# An antibody against a SnoaL-like domain protein

The starting design is an antibody Fv set against a SnoaL-like domain protein from Alphaproteobacteria. Its light chain rests on an acidic helix, while its heavy chain covers the following loop and nearby strands. Every structure and outcome here is a computer prediction, not a measurement.

Target: MVNHVFALEKLLNKDMGYVEDSMHEDFLSVQEYEMVSRDEFLQQMKDWFEDPTLDLRNANLRFLTDNEDIHTFQYERVKDGQRVRQTNVTFFKDGKIYRHMGHDVSI

Starting design: VH: EVQLVQSGAEVKKPGESLKISCKGSGYTSDFPVIGWVRQMPGEGLEWLGIIPPYYGNTKYSPSFQGQVTISVDKSINTAYLHWSSLKASDTAMYFCARVTELGDGFGRSHIKFDPWGQGTLVTVSS VL: EIQMTQSPSTLSASVGDRVTITCRASQSIFKRLAWYQQKPGKAPKLLIYKASTLHSGVPSRFSASGSGTEFTLTISGLQPDDFATYYCQQGSWSGIAFGQGTKVEIK

Computed backbone of the complex, before any changes:
């Protein structure tokens, strides 16, 4: 089980080692038009950590669900002049992140 | 349509300070994310840094960290590139550009520069 | 750090020629690549983004392809207006970089 307080601390510190170690070898992210492999998602996470338009300490980050099977967290940012709230849902298998979905809503 | 207008050419001596500007207009929402790009005489393009107007941190190229300061004044829709002490090696053309990203917001972002300002030529000679 | 290498550095061509410019990344960047045209004394102009998507207002004689580490820009039926320097650009937050440029000159 991933402790969401510990996970939040690792995300705030942009810890790519934690992200990589937490992901199941058969990981997939379900995105709007495609499924994204583990290797591509790791690159997406690296780019996300390097995104200067995002500051998680000031992005109203919160966890909505936290149990052995599922985490849900939200954050806000401005994307191309539009304020959005992103919701991320992760599913676990064998104590590792196994599936991910993300969705943006204009706010 | 978004337009970026830069301040005029500058001729300076080593050790002087300088602040050049990039003023935006024509956008339908808030002031955009601005990037600065240098082009030394006869050379290619080098990014210097990127500044978001709302939150997040200014992102500098590792090669330029600590050498320049990038800032924004949202109230007048203007981004700045600032040197506290110019060097002869700072002689170059400096462009600003709107940084836009293409992606669905799931970490698939791809950044590009469009549009560009007209450039500001900075000449530093003793 | 991701390095972008263009070839050739200089290319001589005649009006009507088919011209191909190559850009190589030191590691996979998927499709996070843009192409720019720059004429002397002018700002660069965006031609292509997402490796193959033509920017609005760019003539259809420009095309591009590639994914991963190998990318090409093609000008089919070179026009006088196309004599310029071309740059590729890696557009991820973790690896922003320009290629060194390719100058297309009149033969």
């Amino acid at each position: 089980m991933v402790n969401h307080v510990f996970a939040l601390e690792k995300l705030l510190n942009k810890d790519m080692g934690y992200v990589e170690d937490s992901m199941h070898e058969d990981f997939l992210s379900v995105q709007e038009y495609e499924m994204v492999s583990r290797d591509e998602f790791l690159q997406q996470m690296k780019d996300w950590f390097e995104d200067p338009t995002l500051d998680l300490r000031n992005a109203n980050l919160r966890f909505l669900t936290d149990n052995e099977d599922i985490h849900t967290f939200q954050y806000e940012r401005v994307k191309d002049g539009q304020r959005v709230r992103q919701t991320n849902v992760t599913f676990f298998k064998d104590g590792k992140i196994y599936r991910h979905m993300g969705h943006d809503v204009s706010i | 349509e978004v337009q970026l207008v830069q301040s005029g050419a500058e001729v300076k001596k080593p050790g002087e300070s300088l602040k050049i500007s990039c003023k935006g207009s024509g956008y339908t929402s808030d002031f955009p994310v601005i990037g600065w790009v240098r082009q030394m005489p006869g050379e290619g393009l080098e990014w210097l840094g990127i500044i978001p107007p709302y939150y997040g941190n200014t992102k500098y190229s590792p090669s330029f960290q600590g050498q320049v300061t990038i800032s924004v004044d949202k109230s007048i829709n203007t981004a700045y590139l600032h040197w506290s002490s110019l060097k002869a090696s700072d002689t170059a053309m400096y462009f600003c550009a709107r940084v836009t990203e293409l992606g669905d917001g799931f970490g698939r972002s791809h950044i590009k520069f469009d549009p560009w300002g007209q450039g500001t030529l900075v000449t530093v000679s003793s | 750090e991701i390095q972008m290498t263009q070839s050739p550095s200089t290319l001589s061509a005649s009006v009507g020629d088919r011209v191909t410019i190559t850009c190589r990344a030191s590691q996979s960047i998927f499709k996070r690549l843009a192409w720019y045209q720059q004429k002397p004394g002018k700002a660069p102009k965006l031609l292509i983004y997402k490796a193959s998507t033509l920017h609005s207002g760019v003539p259809s004689r420009f095309s591009a392809s590639g994914s991963g580490t190998e990318f090409t820009l093609t000008i089919s039926g070179l026009q006088p207006d196309d004599f310029a320097t071309y740059y590729c650009q890696q557009g991820s937050w973790s690896g922003i970089a320009f290629g060194q440029g390719t100058k297309v000159e009149i033969k």

Numbering is sequential along each chain. Each round mutates the parent, the best design so far.

## The heavy-chain loops and the helix edge

Q: What happens when heavy-chain isoleucine 50 goes to threonine, threonine 100 to valine and phenylalanine 106 to proline? They graze target Pro52, Asp80 and Gln86, respectively.

A: The design comes out behind in the prediction. Pro106 packs on target Trp48, Gln86 and Asn88, but heavy-chain Lys59 loses its hydrogen bond to target Glu50. Proline may constrain the loop awkwardly.

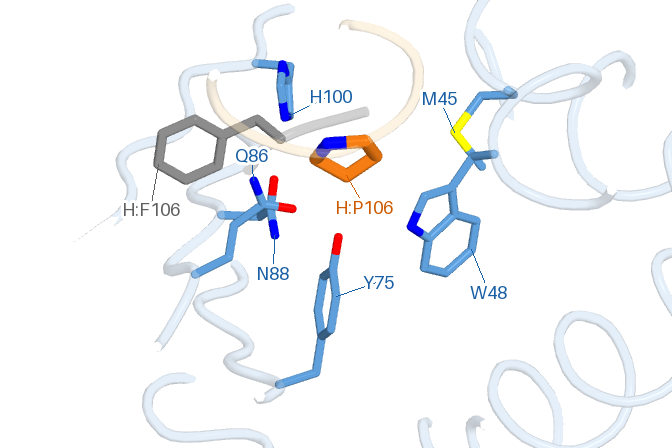
Heavy-chain phenylalanine 106 to proline near target Trp48 and Asn88, with the old side chain gray, the new orange and the target blue. Here and below, any dashes link polar atoms that lie close in one sampled model; the description keeps to bonds found in a majority of the models.

Q: What about heavy-chain aspartate 104 to glycine, glycine 105 to proline and phenylalanine 106 to tryptophan? The first two brush target Lys79, the third Gln44.

A: The modelled interface deteriorates. Trp106 reaches target Phe41, Met45, Trp48 and Phe73, so any benefit from that burial may be outweighed by the altered backbone beside it.

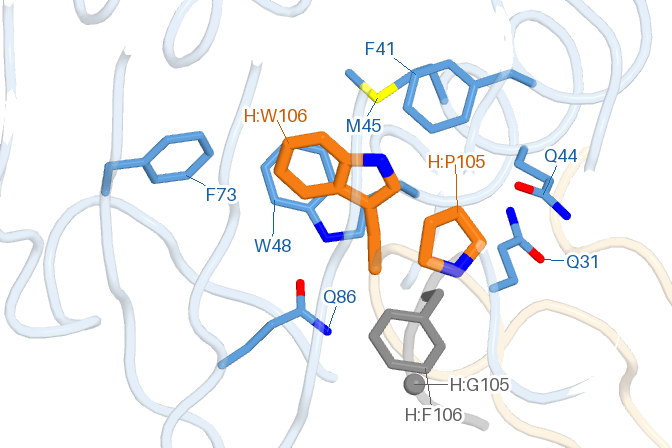
Heavy-chain phenylalanine 106 to tryptophan and glycine 105 to proline, near target Gln31 and Trp48.

Q: Heavy-chain Tyr54 packs on target Val78, heavy-chain Gly103 bonds through its backbone to Lys79, and light-chain Phe30 lies on Glu40 and Gln43. What follows from tyrosine 54 to arginine, glycine 103 to proline and phenylalanine 30 to isoleucine?

A: The design falls far behind in the prediction, without a reliable pose. Losing two rings and stiffening a glycine position could each contribute.

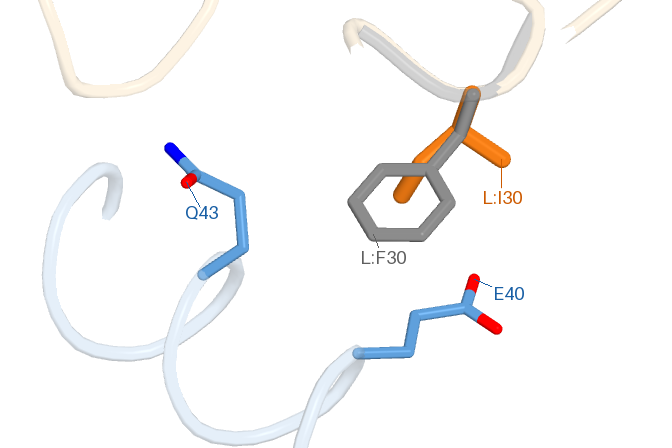
Light-chain phenylalanine 30 to isoleucine beside target Glu40 and Gln43.

Q: Suppose heavy-chain serine 29 goes to threonine, lysine 59 to tyrosine and glycine 107 to valine? Ser29 touches target Gly81, Lys59 pairs with Glu50, and Gly107 skims Gln44.

A: The modelled interface deteriorates sharply, and its placement is uncertain. Tyrosine cannot keep the salt bridge, which is one possible cause.

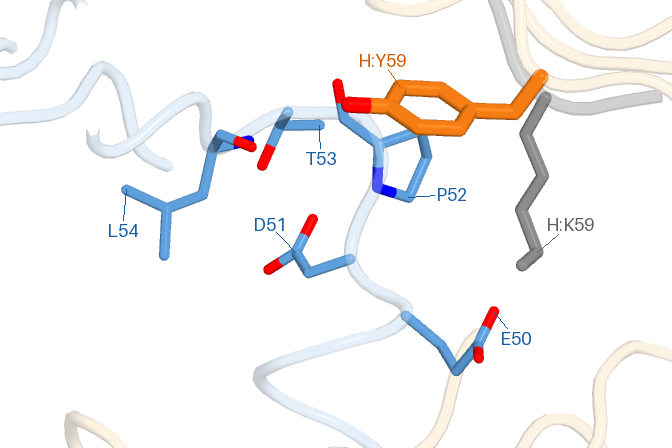
Heavy-chain lysine 59 to tyrosine near target Glu50 and Pro52.

Q: How do heavy-chain glycine 56 to tyrosine and glycine 103 to glutamate fare with light-chain serine 92 to asparagine? Gly56 grazes target Pro52, Gly103 bonds to Lys79, and Ser92 brushes Asp47.

A: They come out behind in the prediction. Tyr56 finds no steady partner, while Asn92 packs on target Asp47. Glu103 pairs with target Lys79 but also approaches target Asp104, whose like charge may offset the gain.

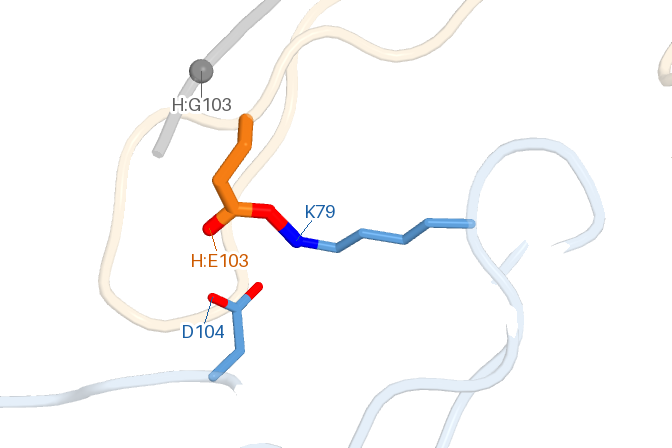
Heavy-chain glycine 103 to glutamate near target Lys79 and Asp104.

## The loop after the helix

Q: Heavy-chain Tyr55 packs on target Thr53, Leu54 and Arg77 and bonds to Val78's backbone; heavy-chain Asp104 skims Glu32, and light-chain Ser92 skims Asp47. What of tyrosine 55 to tryptophan, aspartate 104 to arginine and serine 92 to arginine?

A: The prediction is essentially unchanged. The arginines form salt bridges with target Glu32 and Asp47, and Trp55 shifts onto Val78 and Arg83. Lost hydrogen bonds, including light-chain Ser94's to target Gln43, may cancel these gains.

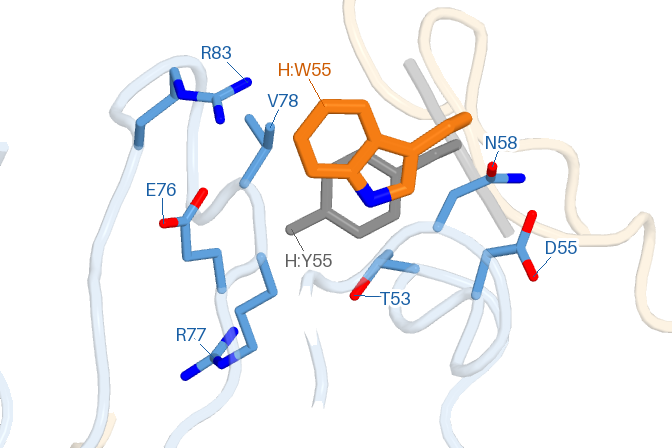
Heavy-chain tyrosine 55 to tryptophan near target Val78 and Arg83.

Q: And heavy-chain tyrosine 55 to glutamine, glutamate 101 to histidine and glycine 105 to tyrosine? Tyr55 and Glu101 both engage target Arg77, the latter through a salt bridge, while Gly105 brushes Gln86.

A: The modelled interface deteriorates, with no dependable pose. Disturbing both partners of target Arg77 may matter, as may the added bulk.

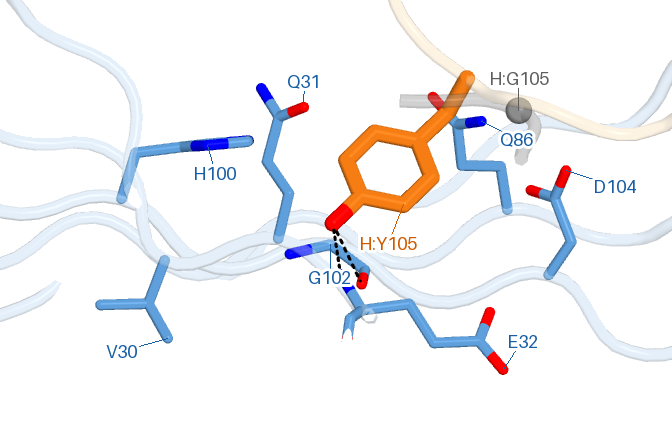
Heavy-chain glycine 105 to tyrosine near target Gln31, Gln86 and His100.

Q: What comes of heavy-chain tyrosine 55 to histidine and asparagine 57 to methionine, plus light-chain serine 94 to phenylalanine? Tyr55 covers target Thr53 and Leu54, Asn57 bonds to Pro52's backbone, and Ser94 bonds to Gln43 and Asp47.

A: This comes out far behind in the prediction, and the docking is unresolved. Phenylalanine lacks serine's hydroxyl and might crowd the helix.

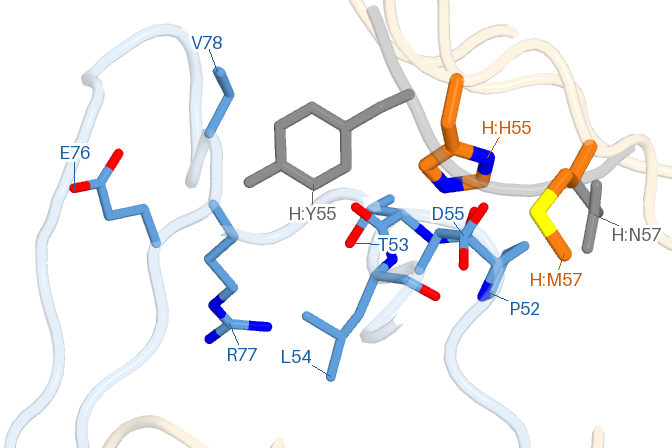
Heavy-chain tyrosine 55 to histidine and asparagine 57 to methionine, near target Pro52 and Leu54.

## The helix face and its hydrophobic pocket

Q: Heavy-chain Arg108 packs on target Gln31, light-chain Lys31 has no steady contact, and light-chain Arg32 pairs with target Asp47. What about arginine 108 to serine, lysine 31 to serine and arginine 32 to tyrosine?

A: The modelled interface improves, and all three mutations enter the parent. Tyr32 hydrogen-bonds to target Glu40, and light-chain Ser92 to Asp47. Neither new serine makes much contact, but heavy-chain Phe106 now sits among target Phe41, Met45, Trp48 and His100. Shedding long side chains may let the loops settle, though no mutation is tested alone.

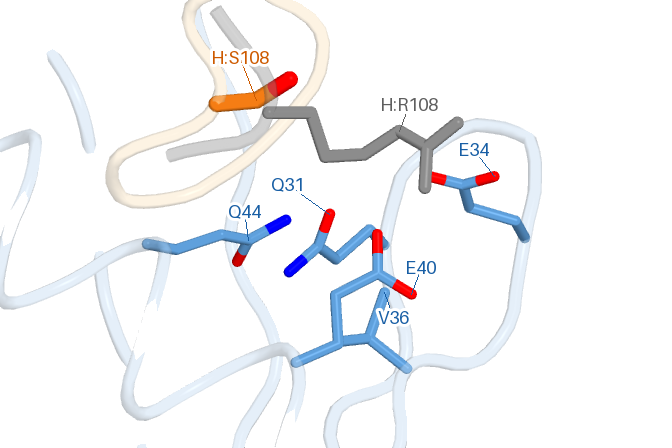
Heavy-chain arginine 108 to serine near target Gln31 and Gln44.

Q: Now take heavy-chain phenylalanine 106 to tryptophan and serine 109 to proline, with light-chain phenylalanine 30 to leucine. Phe106 occupies that pocket, Ser109 bonds to target Asp47, and Phe30 covers Asp39, Glu40 and Gln43. What results?

A: The design drops far behind in the prediction and has no trustworthy pose. Tryptophan reaches the pocket in round 2, so the lost hydroxyl or light-chain ring may matter more.

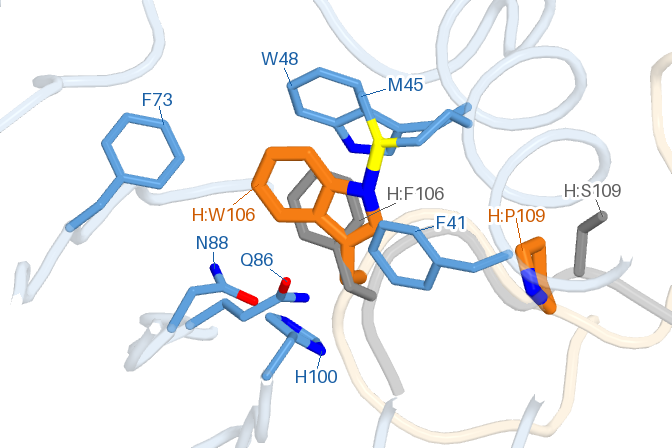
Heavy-chain phenylalanine 106 to tryptophan and serine 109 to proline, near target Met45 and Trp48.

Q: Heavy-chain Glu101 lies near the like-charged target Asp51, heavy-chain Gly107 grazes Trp48, and light-chain Ser94 bonds to Gln43 and Asp47. How do glutamate 101 to lysine, glycine 107 to leucine and serine 94 to threonine fare?

A: The modelled interface deteriorates greatly. Thr94 keeps the hydrogen bonds, and Lys101 pairs with target Asp51 but approaches Arg77. Leu107 takes over target Met45 and Trp48 from heavy-chain Phe106, suggesting that the two compete for the pocket.

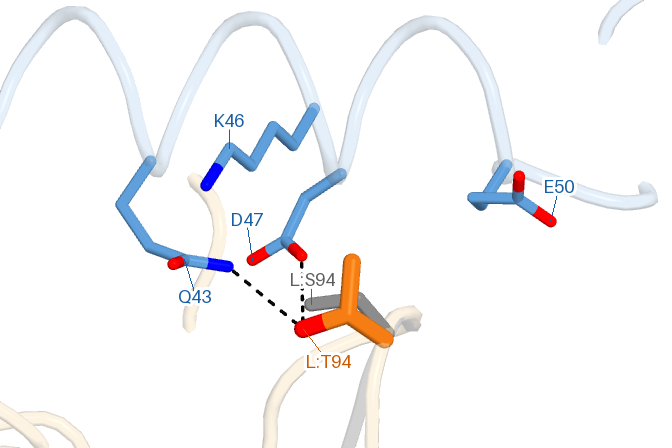
Light-chain serine 94 to threonine beside target Gln43 and Asp47.

Q: What if heavy-chain tyrosine 54 goes to serine, heavy-chain phenylalanine 106 to methionine and light-chain tyrosine 32 to tryptophan? They contact target Thr53 and Val78, the pocket, and Glu40, respectively.

A: The prediction puts this far behind, with no settled pose. Three contacting rings change together, so the cause cannot be separated.

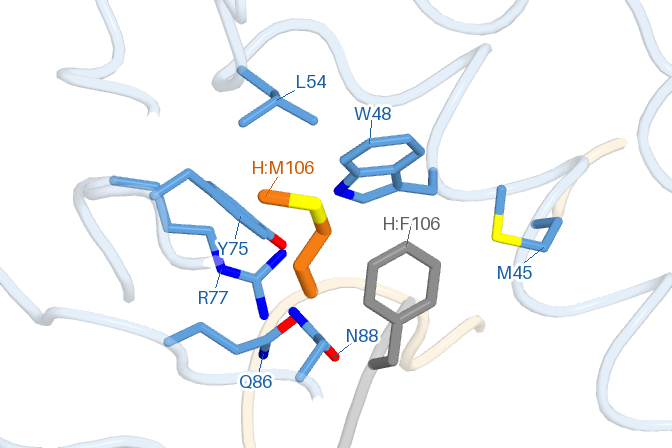
Heavy-chain phenylalanine 106 to methionine near target Met45, Trp48 and Tyr75.

## The Val78 strand and neighbouring surfaces

Q: Consider heavy-chain tyrosine 54 to leucine and glycine 107 to serine, with light-chain tyrosine 32 to threonine. Tyr54 covers target Thr53 and Val78, Gly107 skims Trp48, and Tyr32 bonds to Glu40. Where does this land?

A: It comes out behind in the prediction. Leu54 keeps only target Val78, and Ser107 touches Gln31. Thr32, probably too short, loses the Glu40 bond.

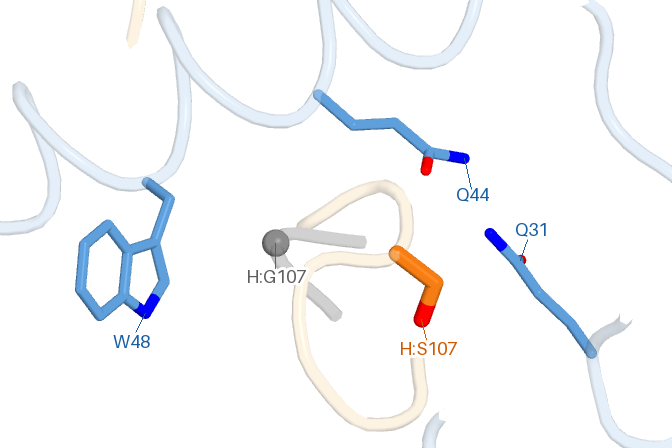
Heavy-chain glycine 107 to serine near target Gln31 and Trp48.

Q: What of heavy-chain tyrosine 55 to phenylalanine and glycine 103 to phenylalanine, plus light-chain phenylalanine 30 to valine? Tyr55 now rests on target Asp55, Gly103 bonds to Lys79, and Phe30 lies along the helix.

A: The modelled interface deteriorates severely, leaving the pose in doubt. As in round 3, Gly103 and Phe30 are both replaced, and either loss could be responsible.

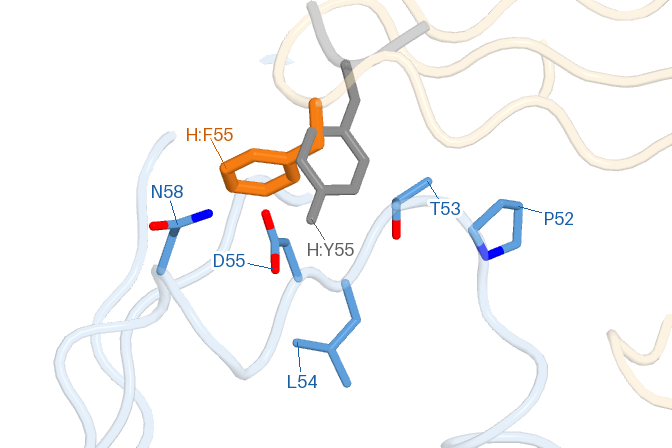
Heavy-chain tyrosine 55 to phenylalanine near target Leu54 and Asp55.

Q: What about heavy-chain phenylalanine 31 to tyrosine, tyrosine 55 to phenylalanine and threonine 100 to arginine? Phe31 has no steady partner, Tyr55 touches target Asp55, and Thr100 grazes Asp80.

A: The design comes out ahead in the prediction and becomes the parent. Tyr31 packs on target Val78, Gly81 and Arg83, bonding backbone to backbone with Gly81, while Arg100 forms a salt bridge with Asp80. Together they plausibly secure this turn. Phe55 stays on target Asp55, suggesting that round 14's trouble lies elsewhere.

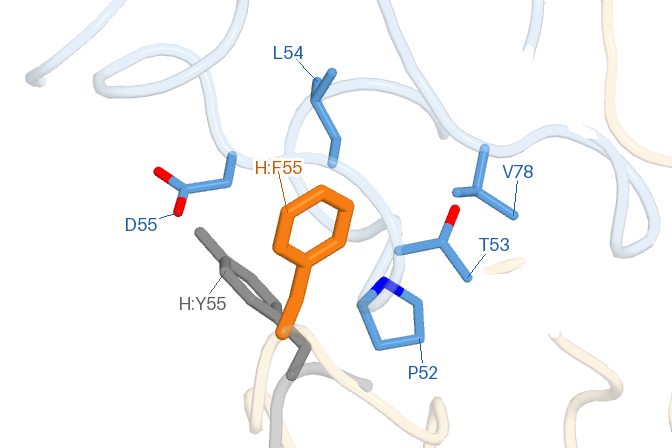
Heavy-chain tyrosine 55 to phenylalanine near target Thr53, Asp55 and Val78.

Q: Heavy-chain Pro53 makes no steady contact, heavy-chain Tyr54 packs on target Val78, and light-chain Ser92 bonds to Asp47. What follows from proline 53 to isoleucine, tyrosine 54 to phenylalanine and serine 92 to threonine?

A: The design ends up far behind in the prediction, without a credible pose. The contacts do not explain this; proline may help shape its loop.

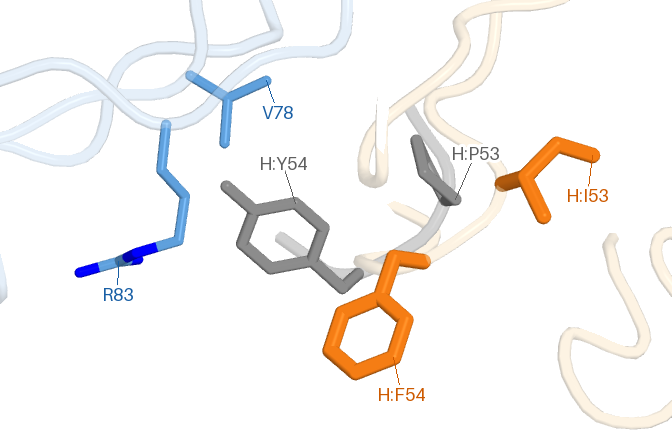
Heavy-chain tyrosine 54 to phenylalanine and proline 53 to isoleucine, near target Val78 and Arg83.

## The whole interface

The best design comes from round 15 and retains round 9's mutations. It is far ahead of the start in the prediction, with a confidently modelled interface.

Final design: VH: EVQLVQSGAEVKKPGESLKISCKGSGYTSDYPVIGWVRQMPGEGLEWLGIIPPYFGNTKYSPSFQGQVTISVDKSINTAYLHWSSLKASDTAMYFCARVRELGDGFGSSHIKFDPWGQGTLVTVSS VL: EIQMTQSPSTLSASVGDRVTITCRASQSIFSYLAWYQQKPGKAPKLLIYKASTLHSGVPSRFSASGSGTEFTLTISGLQPDDFATYYCQQGSWSGIAFGQGTKVEIK

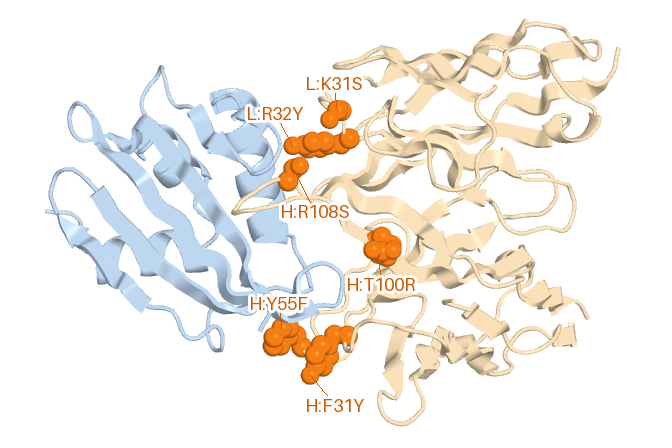
The final complex, with the target pale blue, the binder pale orange and mutated side chains as orange spheres.

Along the target helix, the predictions favor aromatic rings at light-chain 30, 32 and 93, and serines at light-chain 92 and 94 bonding to target Asp47. On the heavy chain, they favor Phe106 against target Phe41, Met45 and Trp48, rings at 31 and 54 over Val78, and another at 55. Positive charges suit specific acids: heavy-chain Lys59 for target Glu50, and Arg100 for Asp80.

Since mutations always come in groups, the cautions are inferences. The predictions argue against replacing heavy-chain glycines 103, 105 and 107, adding prolines to that loop, trading contacting rings for smaller side chains, or placing a charge where it meets a like charge along with its intended partner.